The target is an NTF2 fold immunity protein domain-containing protein from Duganella sp. Root198D2.

Target sequence: MATTETMLGNAKAVATEFFHEMTEWEKWCAEFDVNRSSEETHELRLTRLEAIFNNYLTAKALKHKQSRYEFLDFEMPPEFSHGISSVEPAEGGKVWVYKPTGMMNGRARFLMESEDGTWKVAFREDDVANTGKWRKALDL

Starting nanobody, numbered sequentially along the chain: QVQLVESGGGLVQAEGSLRLSCLVSGDISSIYKMGWYRQAPGKQREFVARIRIDGGIQYADSVRGRFTISKDNSKKTLYLQMGSLQPEDTAVYYCRLVRKYTYWGQGTQVTVSS

Predicted starting complex, target first:
Amino acid sequence: MATTETMLGNAKAVATEFFHEMTEWEKWCAEFDVNRSSEETHELRLTRLEAIFNNYLTAKALKHKQSRYEFLDFEMPPEFSHGISSVEPAEGGKVWVYKPTGMMNGRARFLMESEDGTWKVAFREDDVANTGKWRKALDL
Amino acid sequence: QVQLVESGGGLVQAEGSLRLSCLVSGDISSIYKMGWYRQAPGKQREFVARIRIDGGIQYADSVRGRFTISKDNSKKTLYLQMGSLQPEDTAVYYCRLVRKYTYWGQGTQVTVSS
């Protein structure tokens, strides 16, 4: 029996839930953003994002991503609503999860790691123009 | 606190061109992201083009090759040069600026007739 298939499926399931939570956060932010200044809603947006990240990110990623809270960026339509295009094994028993970005024919990939039997998001890379060159993303 | 004012919209024939401007009430040399979005009737607002703080420029797939984003820091103005316009480009176009907070302009109407 190939445990790789089970590993990929489990990592994909967590990434799917993370993408859903992020999609809903982006929709919600966009609703406020077009009707109110983001200054008025900044702390509410931050608090909800922190809840998602605390639930889904690795401990290491949580430390790194604290600088990401500075901008609270989101997209219209939600960037996380682009579905998973593929998954594949990565080194060390980890998993890459891929999605399109909707820009420049670009792609994003997320490294999934297991922490004590629970899959978590470690970091994101972008291939901005689909050139095959991956760069660490500014934000998750 | 930060104000964005769009101008340059209007009615144009298909295959025509327009240049949109967005005047910002503050310095734009160190903005996290600044760009253009559009909203067609009955549709969600969508990304068109942006300039990132690292100088990177991104376009939505639907406008790549037809639109050009630029800025002039001394004039505190963001531009969108729109070429080869099609009826599908008809929308209200909004300027967006991201610093610590996100700011939007009031929008400018672009209408492309066939």
């Amino acid at each position: 029996m190939a445990t790789t298939e089970t590993m990929l499926g489990n990592a994909k399931a967590v990434a799917t839930e993370f993408f859903h939570e992020m999609t809903e956060w982006e929709k919600w932010c966009a609703e406020f953003d077009v009707n109110r200044s983001s200054e008025e809603t900044h702390e509410l947006r931050l608090t909800r994002l922190e809840a998602i990240f605390n639930n889904y990110l690795t401990a290491k990623a949580l430390k790194h991503k604290q600088s990401r809270y500075e901008f609270l960026d989101f997209e219209m339509p939600p960037e996380f609503s682009h579905g998973i295009s593929s998954v594949e094994p990565a080194e060390g028993g980890k998993v890459w999860v891929y999605k399109p970005t909707g820009m420049m024919n670009g792609r994003a990939r997320f490294l999934m790691e297991s922490e004590d039997g629970t899959w978590k998001v470690a970091f994101r890379e972008d291939d901005v123009a689909n050139t095959g060159k991956w760069r660490k993303a500014l934000d998750l | 606190q930060v104000q964005l004012v769009e101008s340059g919209g209007g009615l144009v024939q298909a295959e025509g061109s327009l240049r949109l401007s967005c005047l910002v009430s503050g310095d734009i040399s160190s903005i996290y992201k600044m760009g253009w979005y559009r909203q067609a009737p009955g549709k969600q607002r969508e990304f068109v083009a942006r300039i990132r703080i690292d100088g990177g420029i991104q376009y939505a797939d639907s406008v790549r090759g037809r639109f050009t984003i630029s800025k002039d820091n001394s004039k505190k103005t963001l531009y969108l040069q729109m070429g080869s316009l099609q009826p599908e480009d008809t929308a209200v176009y909004y300027c967006r600026l991201v610093r610590k907070y996100t700011y939007w302009g009031q929008g400018t109407q672009v209408t492309v007739s066939s």

The structures and binding effects described here all come from prediction rather than measurement.

## Mutant 1: D54S+Y101W

D54S+Y101W is strongly disfavored by the calculation, and no reliable binding pose emerges. In the starting design, CDR2 residue Asp54 has no lasting target contact, while Tyr101 in CDR3 rests against the target's helical residues Ser38, Glu39 and His42. Tryptophan may be too bulky there, although the two changes cannot be separated. The starting sequence remains the working design.

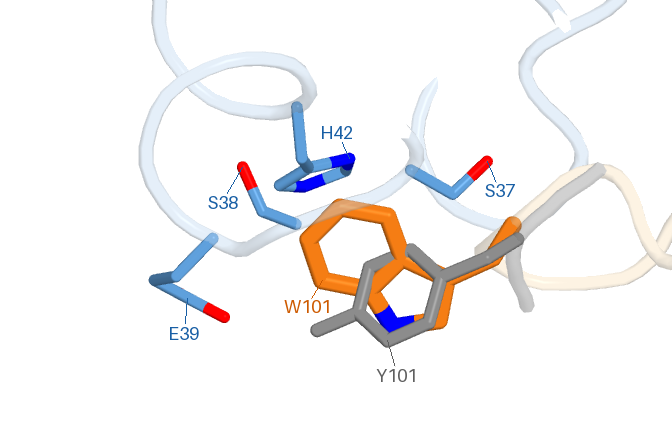
Y101W beside target Ser37, Ser38, Glu39 and His42, with the old side chain gray, the new one orange and target residues blue. These views use one predicted model apiece and draw its polar contacts as dashes; only those that persist from model to model count as bonds in the text.

## Mutant 2: R96K+Y101T

With R96K+Y101T, both in CDR3, the modelled interface deteriorates sharply and the pose becomes uncertain. The binder's Arg96 forms a salt bridge with target Asp73. Lysine keeps the charge but has less reach and fewer hydrogen-bond donors, while threonine removes the ring at 101. Either loss could be responsible, and neither change is kept.

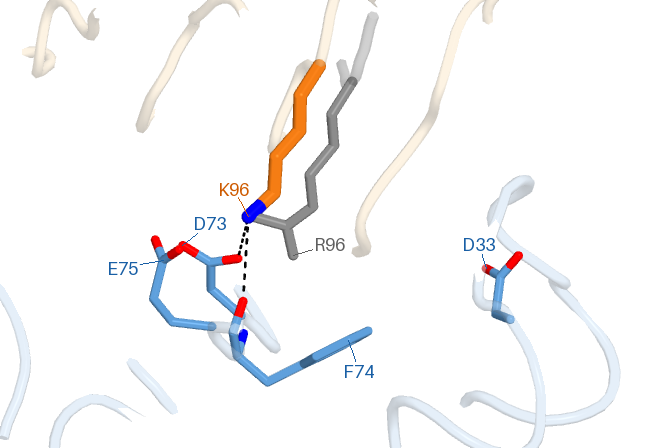
R96K with target Asp33, Asp73, Phe74 and Glu75.

## Mutant 3: R99K

R99K leaves the calculation essentially unmoved. Both arginine and lysine at this CDR3 position only graze target Phe71, so exchanging one positive side chain for another has little to disturb. The working design keeps Arg99.

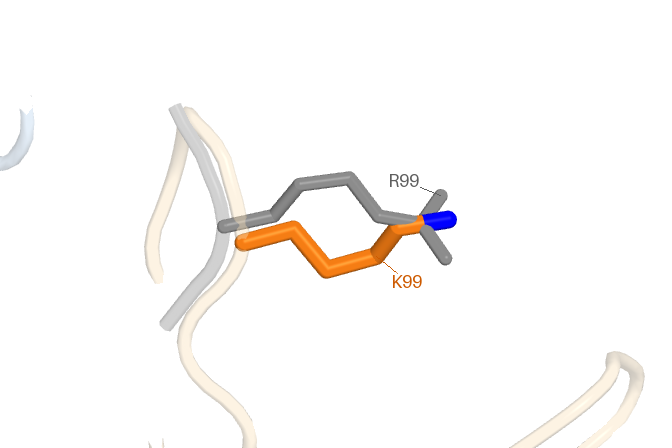
R99K, with no target residue near enough to draw.

## Mutant 4: R52N+R99D

The modelled interface is about as good with R52N+R99D as without. CDR2 residue 52 loses a faint contact with target Leu138, and Asp99 still just brushes target Phe71. The binder's Ile31 and Ile53 replace its Tyr32 against Phe71, and its Arg45 leaves target Met76. Tolerance of a charge reversal suggests that position 99 is peripheral. The pair is not adopted.

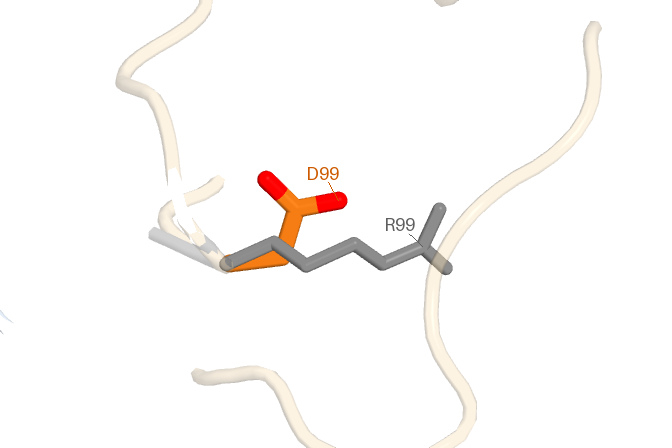
R99D, with no target residue within drawing range.

## Mutant 5: M34I+V98L

The calculation favors M34I+V98L. In CDR3, Val98 only skims target Phe71, whereas the longer Leu98 packs against target Asp73, the partner of the binder's Lys33 and Arg96. That added packing is a plausible source of the gain. CDR1 residue 34 has no persistent target contact in either form, though it could help by supporting the fold. Both changes enter the working design.

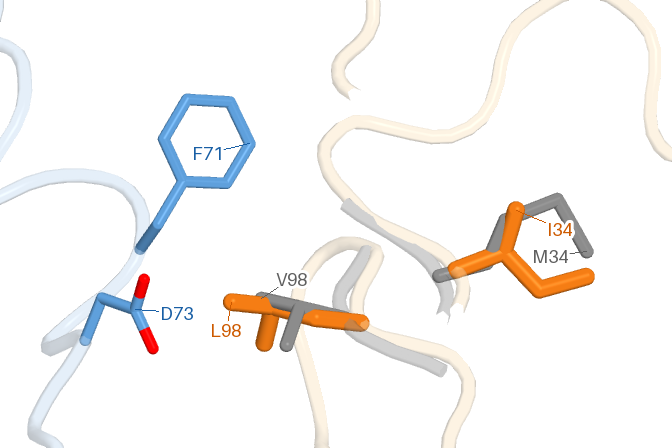
V98L and M34I, with target Phe71 and Asp73.

## Mutant 6: L98R+Y101K

L98R+Y101K is heavily disfavored, and the calculation cannot place the binder reliably. The changes replace the leucine against target Asp73 and the tyrosine against target Ser38, Glu39 and His42. Positive charges might seem to suit these acidic neighbors, but long, flexible side chains may not reproduce the packing of one or both originals. The pair is dropped.

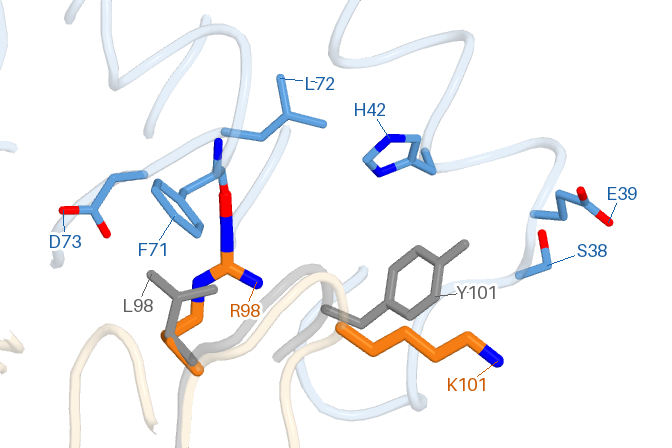
L98R and Y101K among target Ser38, Glu39, His42, Phe71, Leu72 and Asp73.

## Mutant 7: Y32H+Q58R

Under Y32H+Q58R, the modelled interface deteriorates greatly. In CDR1, Tyr32 hydrogen-bonds to target Ser67 and Asp139; the shorter histidine stays against target Phe71 but bonds to Asp73 instead. In CDR2, Arg58 gives up glutamine's packing on target Met103 for a salt bridge to Glu75 and a hydrogen bond to the Pro77 backbone.

The pose shifts, and the binder's Lys33 also pairs with Glu75. Framework Tyr37 loses its hydrogen bond to Glu75 and, along with binder Arg45, its packing on target Met76. The new polar contacts apparently fail to repay these losses, and the working design stands.

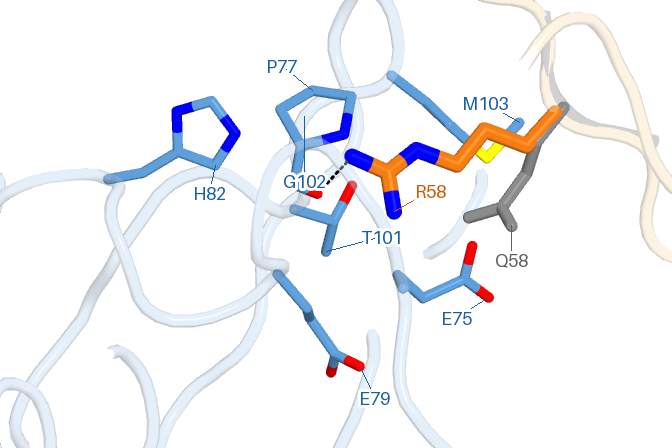
Q58R, with the old binder overlaid on the new pose, near target Glu75, Pro77, Gly102 and Met103.

## Mutant 8: R99K+T102I

R99K+T102I improves the modelled interface. CDR3 residue Ile102 keeps threonine's contact with target Asp33 and its backbone hydrogen bond to Ser38, and adds packing on target Ser38 and Phe74. This comes despite binder Lys100 leaving target His42 and binder Tyr101 leaving Ser38. Lys99 remains marginal, and R99K alone was neutral, so the larger nonpolar surface of isoleucine probably supplies the gain. Both changes are carried forward.

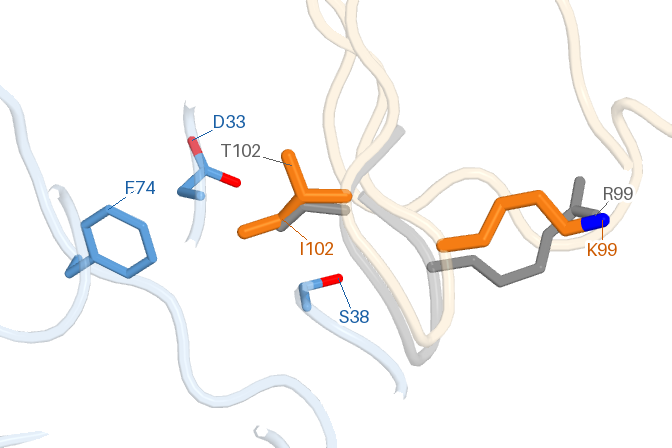
T102I and R99K, with target Asp33, Ser38 and Phe74.

## Mutant 9: Y101R+I102Y

The calculation disfavors Y101R+I102Y by a wide margin. The binder's Tyr101 lies against target Glu39 and His42, but arginine only grazes Ser38 and Glu39. At 102, tyrosine retains target Phe74 while losing the Asp33 and Ser38 packing and the backbone hydrogen bond. Both positions lose contact, so CDR3 seems to fit this helical patch less closely. Neither change is retained.

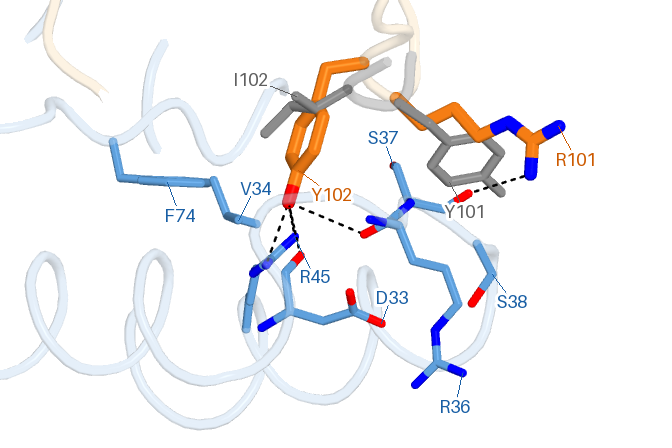
I102Y and Y101R near target Asp33, Ser37, Ser38 and Phe74.

## Mutant 10: R50H+Q58R

R50H+Q58R, both in CDR2, comes out roughly even in the calculation. His50 trades the salt bridge to target Glu75 for packing on Met103, and Arg58 extends its contacts from target Met103 to Met104 and Val128. The binder's Lys33 picks up Glu75, perhaps compensating, while its Asp61 and Arg96 also gain contacts. Arg58 can thus be tolerated, hinting that Y32H or the particular combination hurt mutant 7. The working design is unchanged.

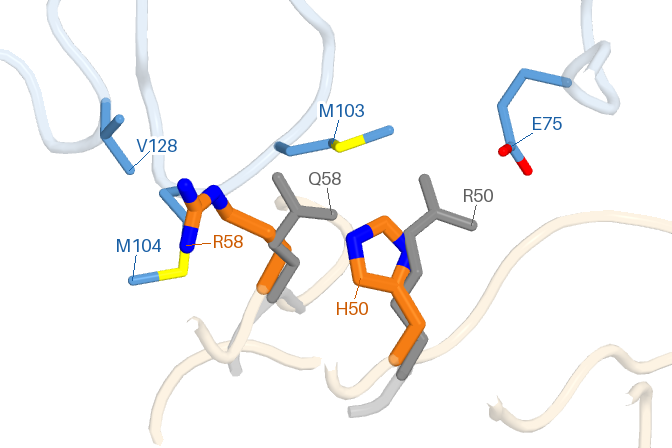
Q58R and R50H with target Glu75, Met103, Met104 and Val128.

## Mutant 11: I57A

I57A makes no appreciable difference to the modelled interface. This CDR2 isoleucine has only a glancing contact with target Met104, which alanine loses, so its bulk appears to contribute little. Binder Leu98 and Tyr101 gain packing on target Phe71 and Ser38, respectively, without a net benefit. Ile57 stays.

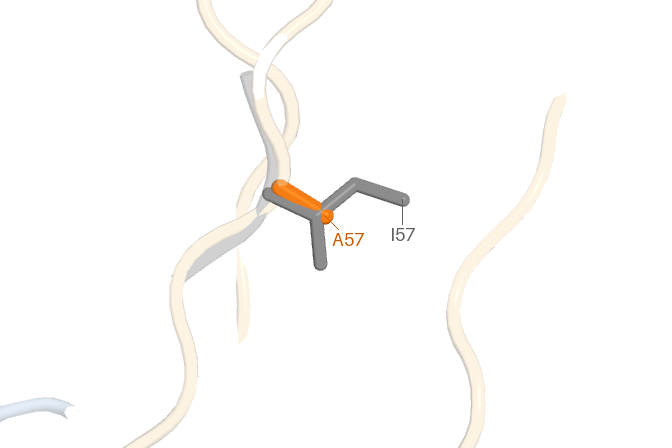
I57A, with no target residue close enough to show.

## Mutant 12: Y101F

The calculation is indifferent to Y101F. Phenylalanine sits against target Glu39 and His42 just as tyrosine does, suggesting that the ring does the work and the hydroxyl is dispensable. The working design retains Tyr101.

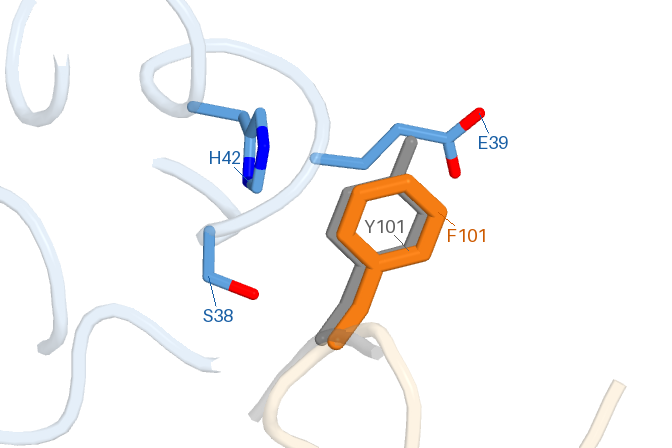
Y101F beside target Ser38, Glu39 and His42.

## Mutant 13: R96Y

R96Y is strongly disfavored, leaving no dependable modelled pose. A neutral, rigid tyrosine cannot replace arginine's salt bridge with target Asp73. This single change shows that the prediction is sensitive to binder position 96, probably through that charge pair, though ring bulk may also matter. Arg96 is kept.

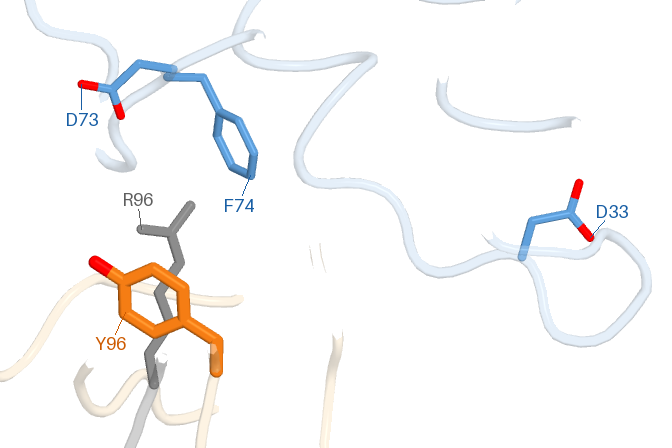
R96Y with target Asp33, Asp73 and Phe74.

## Mutant 14: K99F

With K99F, the modelled interface holds about level. Phenylalanine, like lysine, makes only fleeting contact with target Phe71, and no aromatic packing develops. Positive, negative and aromatic residues have now all been tolerated at binder position 99. Lys99 remains.

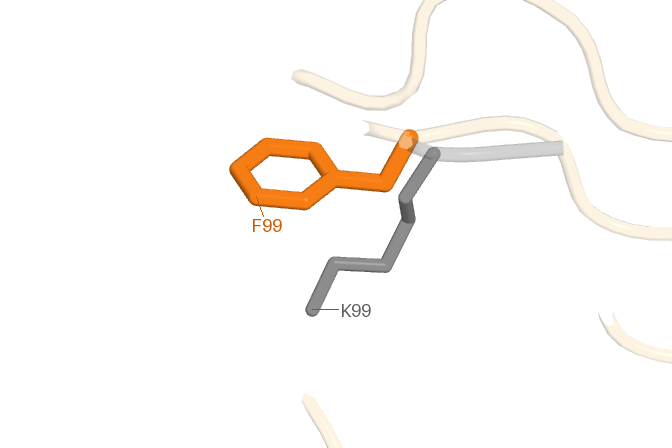
K99F, with no target residue near enough to appear.

## Mutant 15: Y101D

Y101D makes the modelled interface deteriorate severely. Aspartate leaves target Glu39 and His42 and touches Ser37 instead. The neighboring binder Ile102 loses its packing and backbone hydrogen bond with target Ser38, and binder Arg64 loses its bond to the target Met104 backbone. Removing the ring and placing a negative charge near Glu39 likely unsettles the loop. The change is discarded.

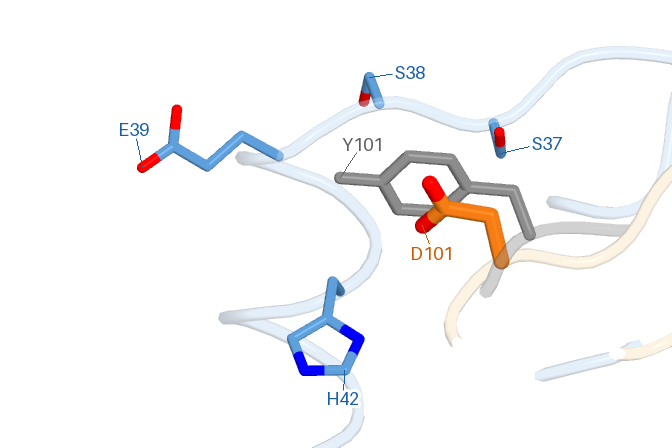
Y101D with target Ser37, Ser38, Glu39 and His42.

## Mutant 16: Y59R+L98Y

The calculation strongly disfavors Y59R+L98Y. In CDR2, Arg59 preserves the backbone hydrogen bond to target Met104 but loses tyrosine's packing against it. Tyr98 stays on target Asp73 and adds a hydrogen bond to the Leu72 backbone. Framework residues Tyr37, Phe47 and Arg64 lose packing on target Met76, Glu75 and Met104, respectively, although binder Gln44 reaches Met76. The lost packing may outweigh the gains, but neither change is isolated. Both are dropped.

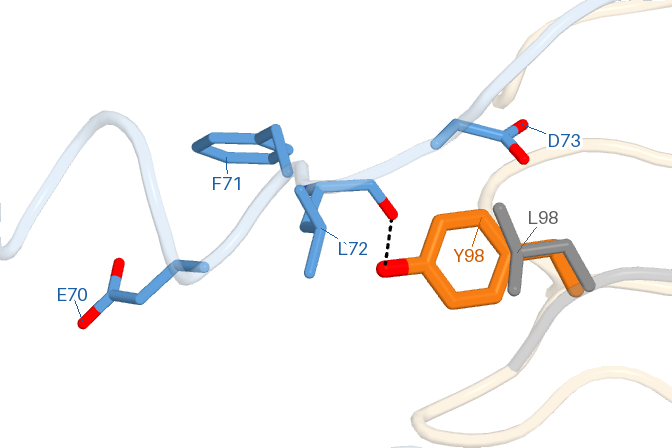
L98Y beside target Glu70, Phe71, Leu72 and Asp73.

## Mutant 17: G56I

The modelled interface improves with G56I. Glycine at this CDR2 position has no stable target contact, whereas isoleucine packs against target Val128 and Arg135. Its branched hydrocarbon side chain plausibly suits both the valine and the aliphatic stretch of the arginine, extending the interface. Ile56 joins the working design.

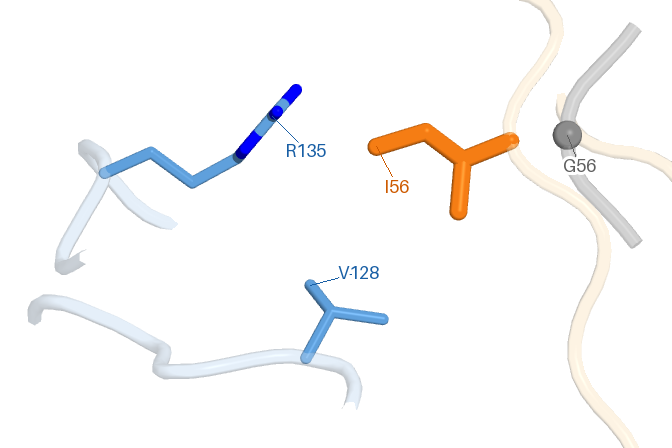
G56I with target Val128 and Arg135.

## The resulting design

The best design overall is mutant 17, which carries M34I+G56I+V98L+R99K+T102I. The calculation favors it greatly over the start, and its interface is predicted with confidence.

Final sequence: QVQLVESGGGLVQAEGSLRLSCLVSGDISSIYKIGWYRQAPGKQREFVARIRIDGIIQYADSVRGRFTISKDNSKKTLYLQMGSLQPEDTAVYYCRLLKKYIYWGQGTQVTVSS

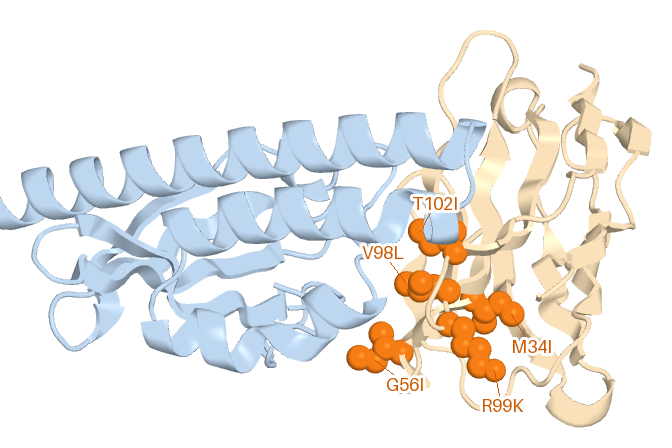
The final complex, with the target pale blue, the binder pale orange and side chains differing from the start as orange spheres.

## What the target wants

The predictions favor positive binder side chains facing the target's acidic loop: Arg96 and Lys33 at Asp73, and Arg50 at Glu75, although the last can be traded away when other contacts form. The binder's Tyr37, Arg45, Phe47 and Trp104 surround target Met76, while Tyr59 and Asp61 engage the Gly102 to Asn105 loop, and Tyr32 hydrogen-bonds to target Asp139. These contacts look worth preserving, though none of these six surrounding and loop-binding residues, nor Tyr32, is changed on its own.

Against target Glu39 and His42, the predictions favor tyrosine or phenylalanine at binder position 101. The improvements all include a medium-sized aliphatic residue that adds packing: Ile56 on target Val128 and Arg135, Ile102 on Ser38 and Phe74, and Leu98 on Asp73, the last always accompanied by Ile34. Binder positions 57 and 99 appear permissive.

The clearest things to avoid are tyrosine at 96 and aspartate at 101. Lysine at 96, histidine at 32, arginine at 59, tyrosine at 102, arginine or tyrosine at 98, and tryptophan, threonine or positive residues at 101 are also suspect, but are seen only in pairs. Extra polar contacts bring no predicted benefit in the mutants that lose framework packing on target Met76.